User: The target is an ABM domain-containing protein from Methanospirillum.

Target sequence: MSMLVVIAECRILPDHWQEFEEEMEIITELVKSESGCLRYDTTTSIEEPGLFYIIEEWESKEHFNAHLKTPHMVNHKNVAATWAAKPVRLSLYEVLTIQHIEI

Starting minibinder sequence: MRRIIDEYTPDDKLLAEYLLMRRIAYLRRKAEETTDEEKKAEYEKERGEAEAALEAVEKDEAIIEIDDDGNLYAYTN

Here is the predicted structure of the unmutated complex.
Amino acid sequence: MSMLVVIAECRILPDHWQEFEEEMEIITELVKSESGCLRYDTTTSIEEPGLFYIIEEWESKEHFNAHLKTPHMVNHKNVAATWAAKPVRLSLYEVLTIQHIEI
Amino acid sequence: MRRIIDEYTPDDKLLAEYLLMRRIAYLRRKAEETTDEEKKAEYEKERGEAEAALEAVEKDEAIIEIDDDGNLYAYTN
């Protein structure tokens, strides 16, 4: 069963950056308790204000699909859609393994 | 119509926690923004009630109602 890496590219309207940051703090806490969630981190772009990347790792694509169907994620998506400057872009990477190397 | 949740599924619990955490954040922000002493006290009281409800949900000690508009009501057993 392949693991899944997801990168969500979110461009948020300037009037809503603080609201989005607060929302991501809340949703991250809940998502990390979901079955199969291995990583769920929100980051900001140094080069482009208002660009956020959510970096996700899931035990499987099935776990990620179940995550998307949870009522809290459905609610989150509807709220966050009103703040987005463009549709959120999801990039899904099915991987066989993840190797961590310290430098 | 209010939907009463008296036996939690994991999804129902997480939704309730999410909605309460958002309400707490909203009330904190409103209390910080207002200069009206009476409104500030009202926001702080409501935030305290929402925090108590969240604690009860986390401990599986709350009865949860969610209406068609997505408003959440929590009651202790």

Expert: Every structure here is modelled, and every outcome is predicted from those models rather than measured.

User: The first variant makes P10Q and L27N in the binder's first helix, where neither residue has a steady target contact. What happens?

Expert: It ranks higher than the start and becomes the best design so far. Neither new residue engages the target, and binder E58 now sits near the like-charged target E29, so contacts don't explain the gain. Removing a proline may steady the helix.

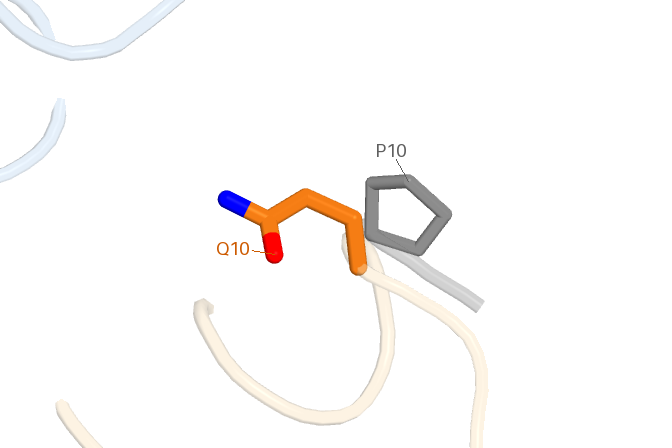
P10Q, with no target residue close enough to draw; close-ups show old side chains gray, new ones orange and target residues blue. These views use one predicted model apiece and draw its polar contacts as dashes; the text counts only contacts that most of the models share.

User: What about Y18D with R29L? Binder Y18 hydrogen-bonds to target E23 and packs against E23, I26, I27, L30, H72, N75 and H76. Binder R29 forms salt bridges with target E19 and E22.

Expert: Predicted affinity falls sharply, and no reliable pose emerges. Aspartate would put a negative charge beside target E23, and leucine cannot form salt bridges, so either could be responsible.

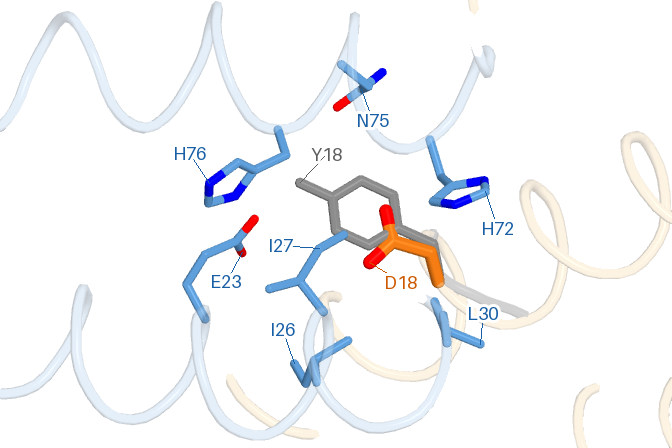
Y18D laid onto the earlier pose, among target E23, I26, I27, L30, H72, N75 and H76.

User: And D11E with R22L? Binder D11 rests on target P71, while binder R22 pairs with target E23 and touches V79.

Expert: This ranks far lower, with no dependable placement on the target. Losing the charge pair with E23 is a plausible cause, though D11E may contribute.

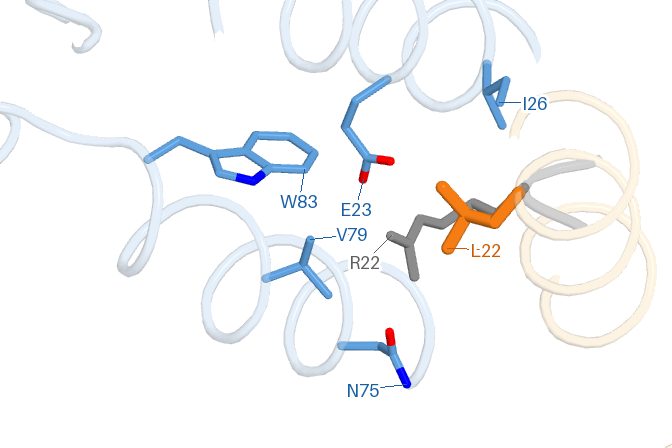
R22L laid onto the earlier pose, near target E23, I26, N75, V79 and W83.

User: Next come L14N, E17M, A25K and Y26K. Binder L14 packs against target H72, E17 grazes target L30, A25 grazes target E22 and I26, and Y26 has no lasting contact.

Expert: Predicted affinity is about unchanged, so none is kept. N14 still meets target H72, and M17 packs against L30. Binder K25 lies against target E22 and I26 and forms a salt bridge with E25. Binder R22 also reaches target I26, while K26 stays unengaged. Gains and costs may cancel.

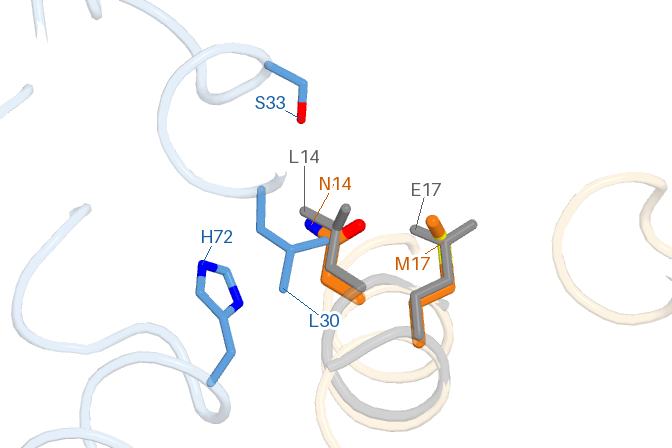
L14N and E17M beside target L30, S33 and H72.

User: How do Q10K and L14R fare? Binder Q10 has no steady partner, and L14 leans on target H72.

Expert: The variant ranks about level and is set aside. R14 hydrogen-bonds to target S33, including its backbone, and packs against E34 and H72, while K10 finds no partner. Binder Y18 adds a hydrogen bond to the target H76 backbone, and binder R29 touches target Q18. The contacts don't explain why no gain follows.

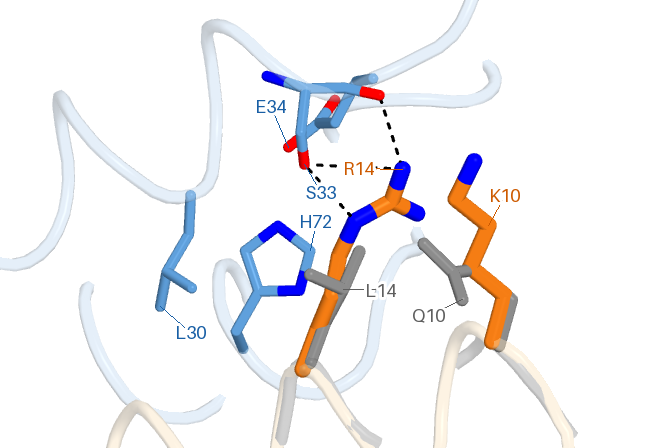
L14R and Q10K, with target L30, S33, E34 and H72.

User: Suppose we combine L14I, E17K, Y18A and R29Y. That replaces the binder's contact with target H72 at 14, its light touch on L30 at 17, the widely packed tyrosine and the arginine bridging to E19 and E22.

Expert: Predicted affinity decreases steeply, and the model cannot settle on a pose. Alanine would leave the tyrosine's space largely empty, and the salt bridges go too, but no single mutation can be blamed.

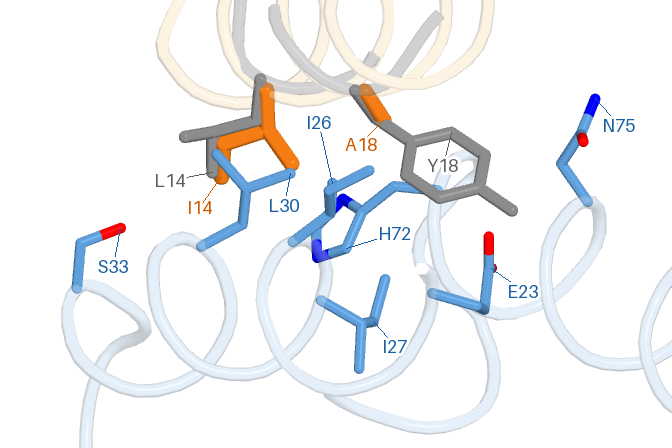
Y18A and L14I laid onto the earlier pose, near target E23, I26, I27, L30, S33, H72 and N75.

User: What of Y18H, L19H, M21F and A25Y? Besides Y18's broad contacts, binder L19 brushes target N75, M21 packs against target I26, E29 and L30, and A25 brushes target E22 and I26.

Expert: It ranks lower. H18 keeps the hydrogen bond to target E23 but loses I26 and N75, and F21 retains only I26. H19 still just brushes target N75. Binder Y25 packs against target E22 and I26 and hydrogen-bonds to E25, and binder R22 gains a hydrogen bond to N75. These additions apparently fail to offset the thinner packing at 18 and 21.

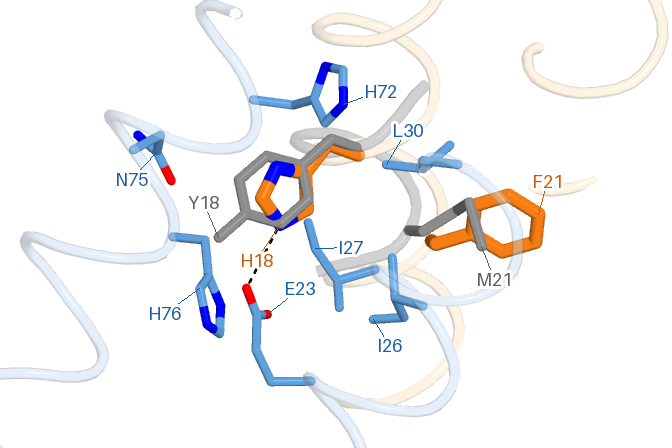
Y18H and M21F, with target E23, I26, I27, L30, H72, N75 and H76.

User: Then D11Q, E17Q, Y18E and R29A? The old residues respectively touch target P71, graze L30, fill the space around I26 and H72, and pair with E19 and E22.

Expert: This one ranks much lower and yields no trustworthy complex. Likely causes are an acid placed among hydrophobic side chains near target E23 and the loss of the arginine's charge.

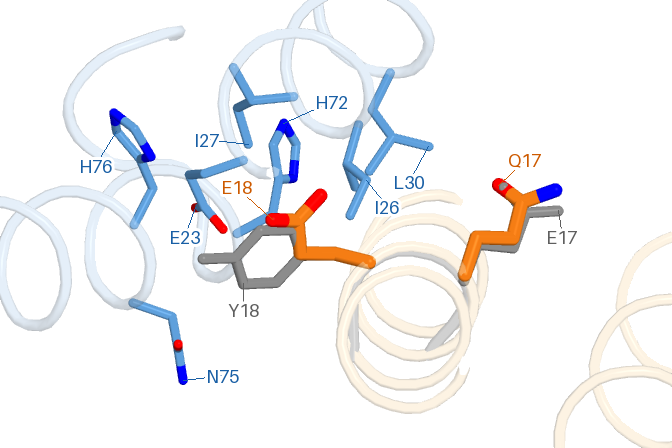
Y18E and E17Q laid onto the earlier pose, with target E23, I26, I27, L30, H72, N75 and H76.

User: What does Y18E do with A25G? The tyrosine again gives up its hydrogen bond and packing, and the alanine only skims target E22 and I26.

Expert: Predicted affinity falls a long way, again without a credible pose. Binder R29 is intact here, which points more firmly to losing the tyrosine, though glycine may also loosen the helix.

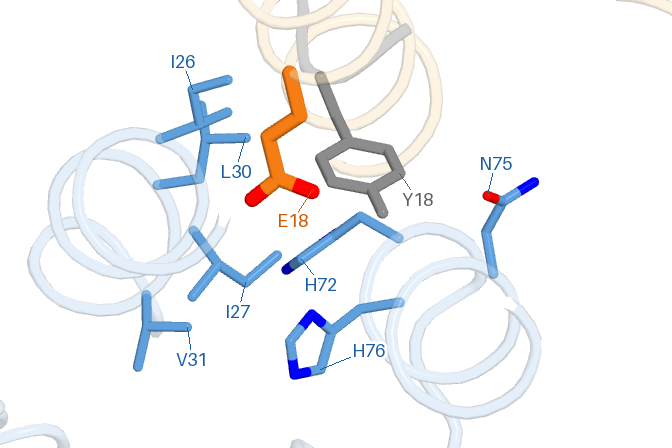
Y18E laid onto the earlier pose, near target I26, I27, L30, V31, H72, N75 and H76.

User: And R29Y alone, replacing the salt bridges to target E19 and E22?

Expert: Predicted affinity decreases. Y29 makes no steady target contact. This isolates position 29 and suggests that an uncharged ring cannot replace arginine against this acidic patch.

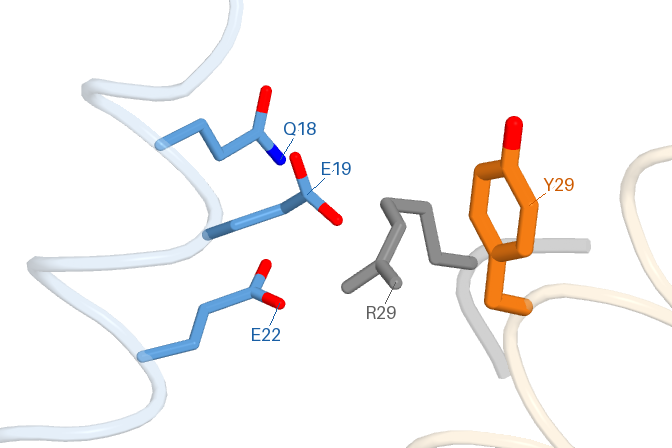
R29Y beside target Q18, E19 and E22.

User: How about L14Q with R29Q, changing the residue on target H72 and the one paired with E19 and E22?

Expert: The pair ranks far lower, and its placement is uncertain. Glutamine can hydrogen-bond but has no charge, so position 29 is a likely cause. L14Q may add to the loss.

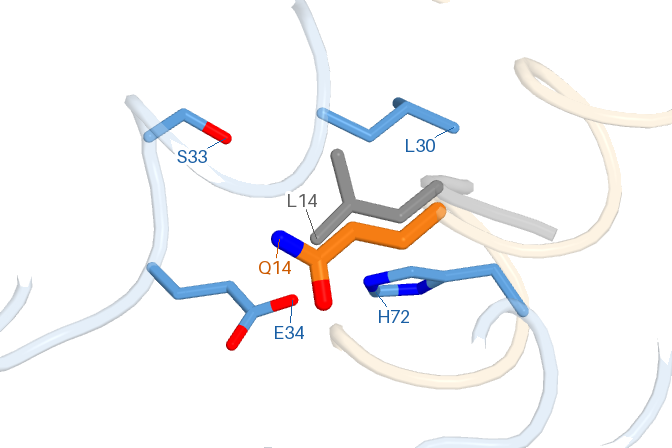
L14Q near target L30, S33, E34 and H72.

User: Those same two positions, with the same old contacts, now take L14H and R29I. What follows?

Expert: Predicted affinity decreases greatly, with no convincing pose. Isoleucine offers nothing to pair with the target's glutamates, although its effect cannot be separated from the histidine's.

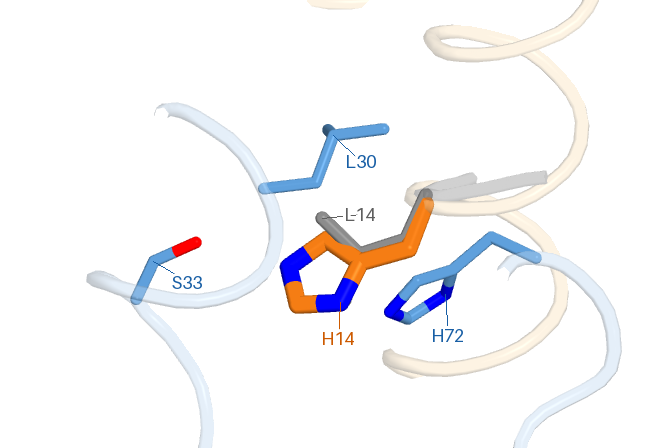
L14H near target L30, S33 and H72.

User: What about E17M by itself? That glutamate only just reaches target L30.

Expert: Predicted affinity rises, making this the best design so far. M17 packs against target L30, and a flexible hydrophobic side chain probably suits that leucine better than an acid does. The accompanying mutations may have masked this benefit earlier.

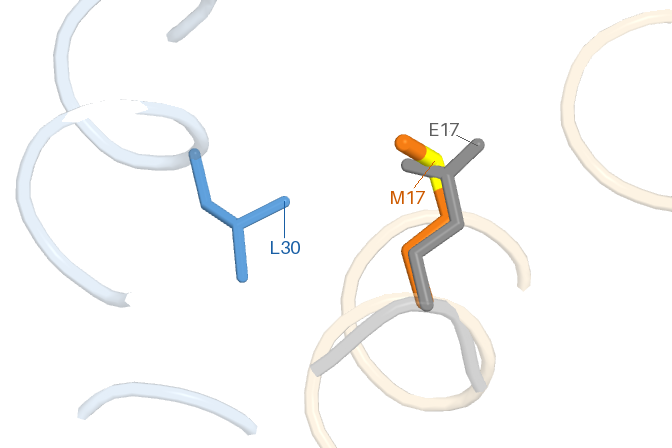
E17M beside target L30.

User: On that design, what do L14R and A53V do? Binder L14 contacts target H72, while A53, in the second helix, has no steady target contact.

Expert: The variant ranks higher, and both mutations carry forward. R14 again hydrogen-bonds to target S33 and its backbone and packs against E34 and H72. V53 stays off the interface. Arginine's reach and polar tip may help, but it brought no gain alongside Q10K, so V53 or the presence of M17 could matter.

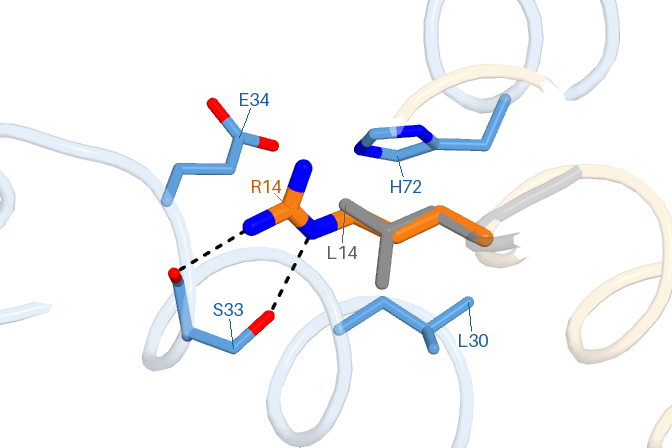
L14R with target L30, S33, E34 and H72.

User: Next are D6F, E42Q, V53A and N71G, in the binder's opening loop, second helix and third strand. None of the old residues holds a target contact.

Expert: Predicted affinity falls. The replacements make no steady contacts either, so the interface offers no explanation. The binder's own fold may suffer, perhaps partly from undoing A53V.

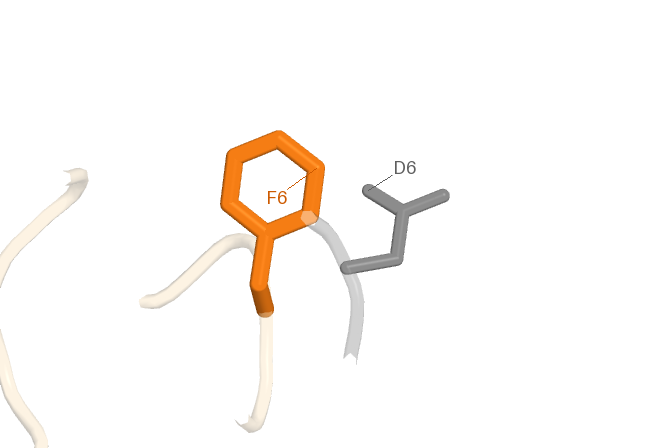
D6F, with no target residue close enough to draw.

User: And A25K, E58K, I64L and Y75K? Binder A25 lightly touches target E22 and I26, and E58 lies near target E29, a like charge. I64 and Y75, on the binder's strands, have no steady target partners.

Expert: Predicted affinity increases, and this becomes the best design so far. K25 packs against target E22 and I26 and forms a salt bridge with E25. K58 just brushes target E29, with the like-charge pairing gone, while L64 and K75 remain unengaged. Better charge matching is a reasonable inference, but A25K also appeared in a variant with no gain, so it cannot take sole credit.

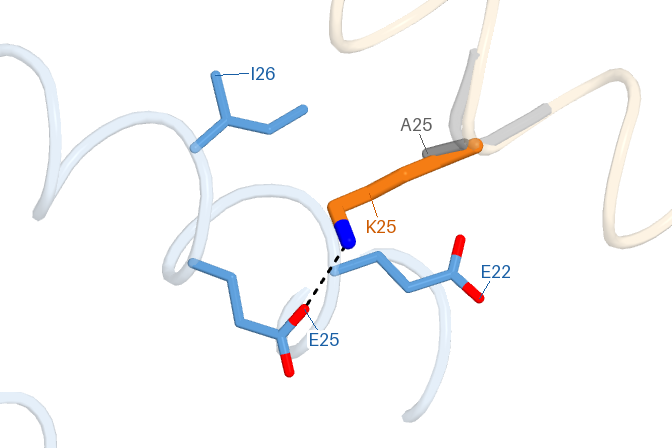
A25K with target E22, E25 and I26.

User: What about M1G and E33R, in the binder's opening loop and first helix? Neither old residue steadily touches the target.

Expert: The ranking stays about the same, and neither is kept. G1 and R33 make no lasting contacts, which suggests that added positive charge does little without a partner in reach.

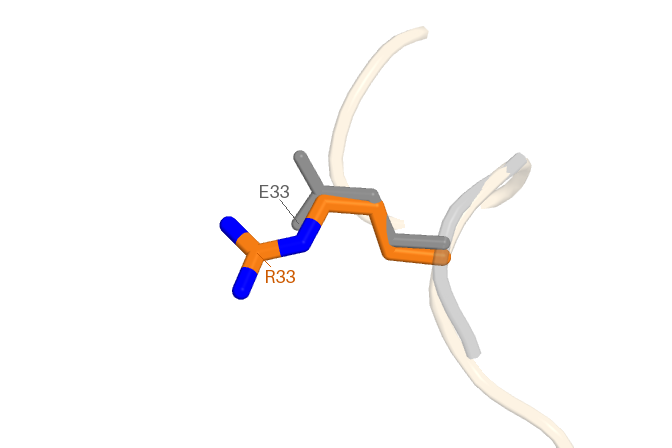
E33R, with no target residue close enough to draw.

User: How do L15R and R29K fare? Binder L15 packs against target P71, and R29 now pairs with target E22.

Expert: Predicted affinity falls sharply. R15 still meets target P71, but K29 has no steady contact, and binder Y18 loses target H76. Lysine may lack the reach and broad hydrogen-bonding tip of arginine, while R15 may disturb the packing nearby.

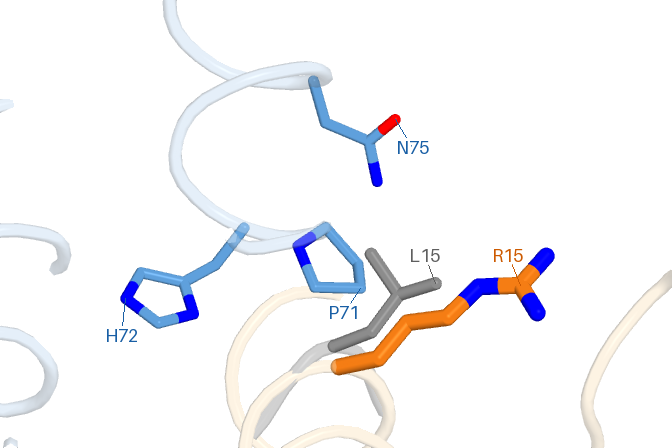
L15R near target P71, H72 and N75.

User: Which design is best overall, and what does this target want?

Expert: The best carries P10Q, L14R, M17 from E17M, A25K, L27N, A53V, E58K, I64L and Y75K. It ranks far higher than the start, and its interface is predicted with confidence.

Its sequence is: MRRIIDEYTQDDKRLAMYLLMRRIKYNRRKAEETTDEEKKAEYEKERGEAEAVLEAVKKDEAILEIDDDGNLYAKTN

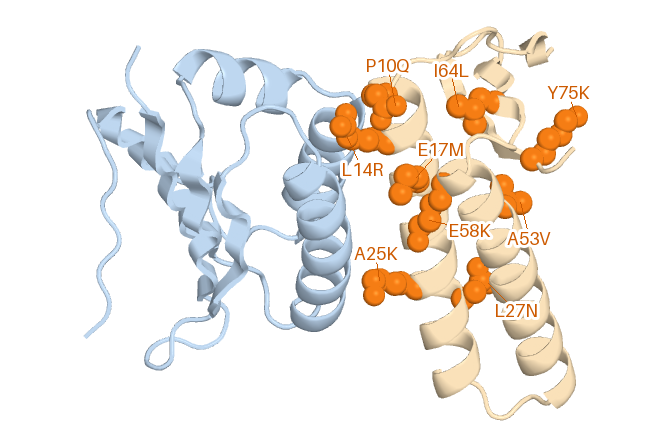
The whole final complex, with the target pale blue, the binder pale orange and side chains that differ from the start as orange spheres.

The predictions favor one binder helix with a well-packed center and positive charges facing the target's glutamates. At the center, they favor tyrosine at binder position 18, hydrogen-bonded to target E23 and packed among I26, I27, L30, H72, N75 and H76. Methionines flank it, with binder M17 on target L30 and M21 on target I26 and E29.

For charge pairing, they favor binder R22 against target E23, K25 against target E25 and R29 against target E22. Toward the helix's other end, binder R14 reaches target S33, E34 and H72, while D11 and L15 rest on target P71. Only the preferences at 17 and 29 rest on single mutations.

The predictions argue against small or acidic residues at binder position 18, where even the histidine variant ranks lower. Every variant replacing R29 also ranks lower, including the one with lysine. More tentatively, they argue against removing the charge at 22, putting arginine at 15 or leaving a binder acid near target E29.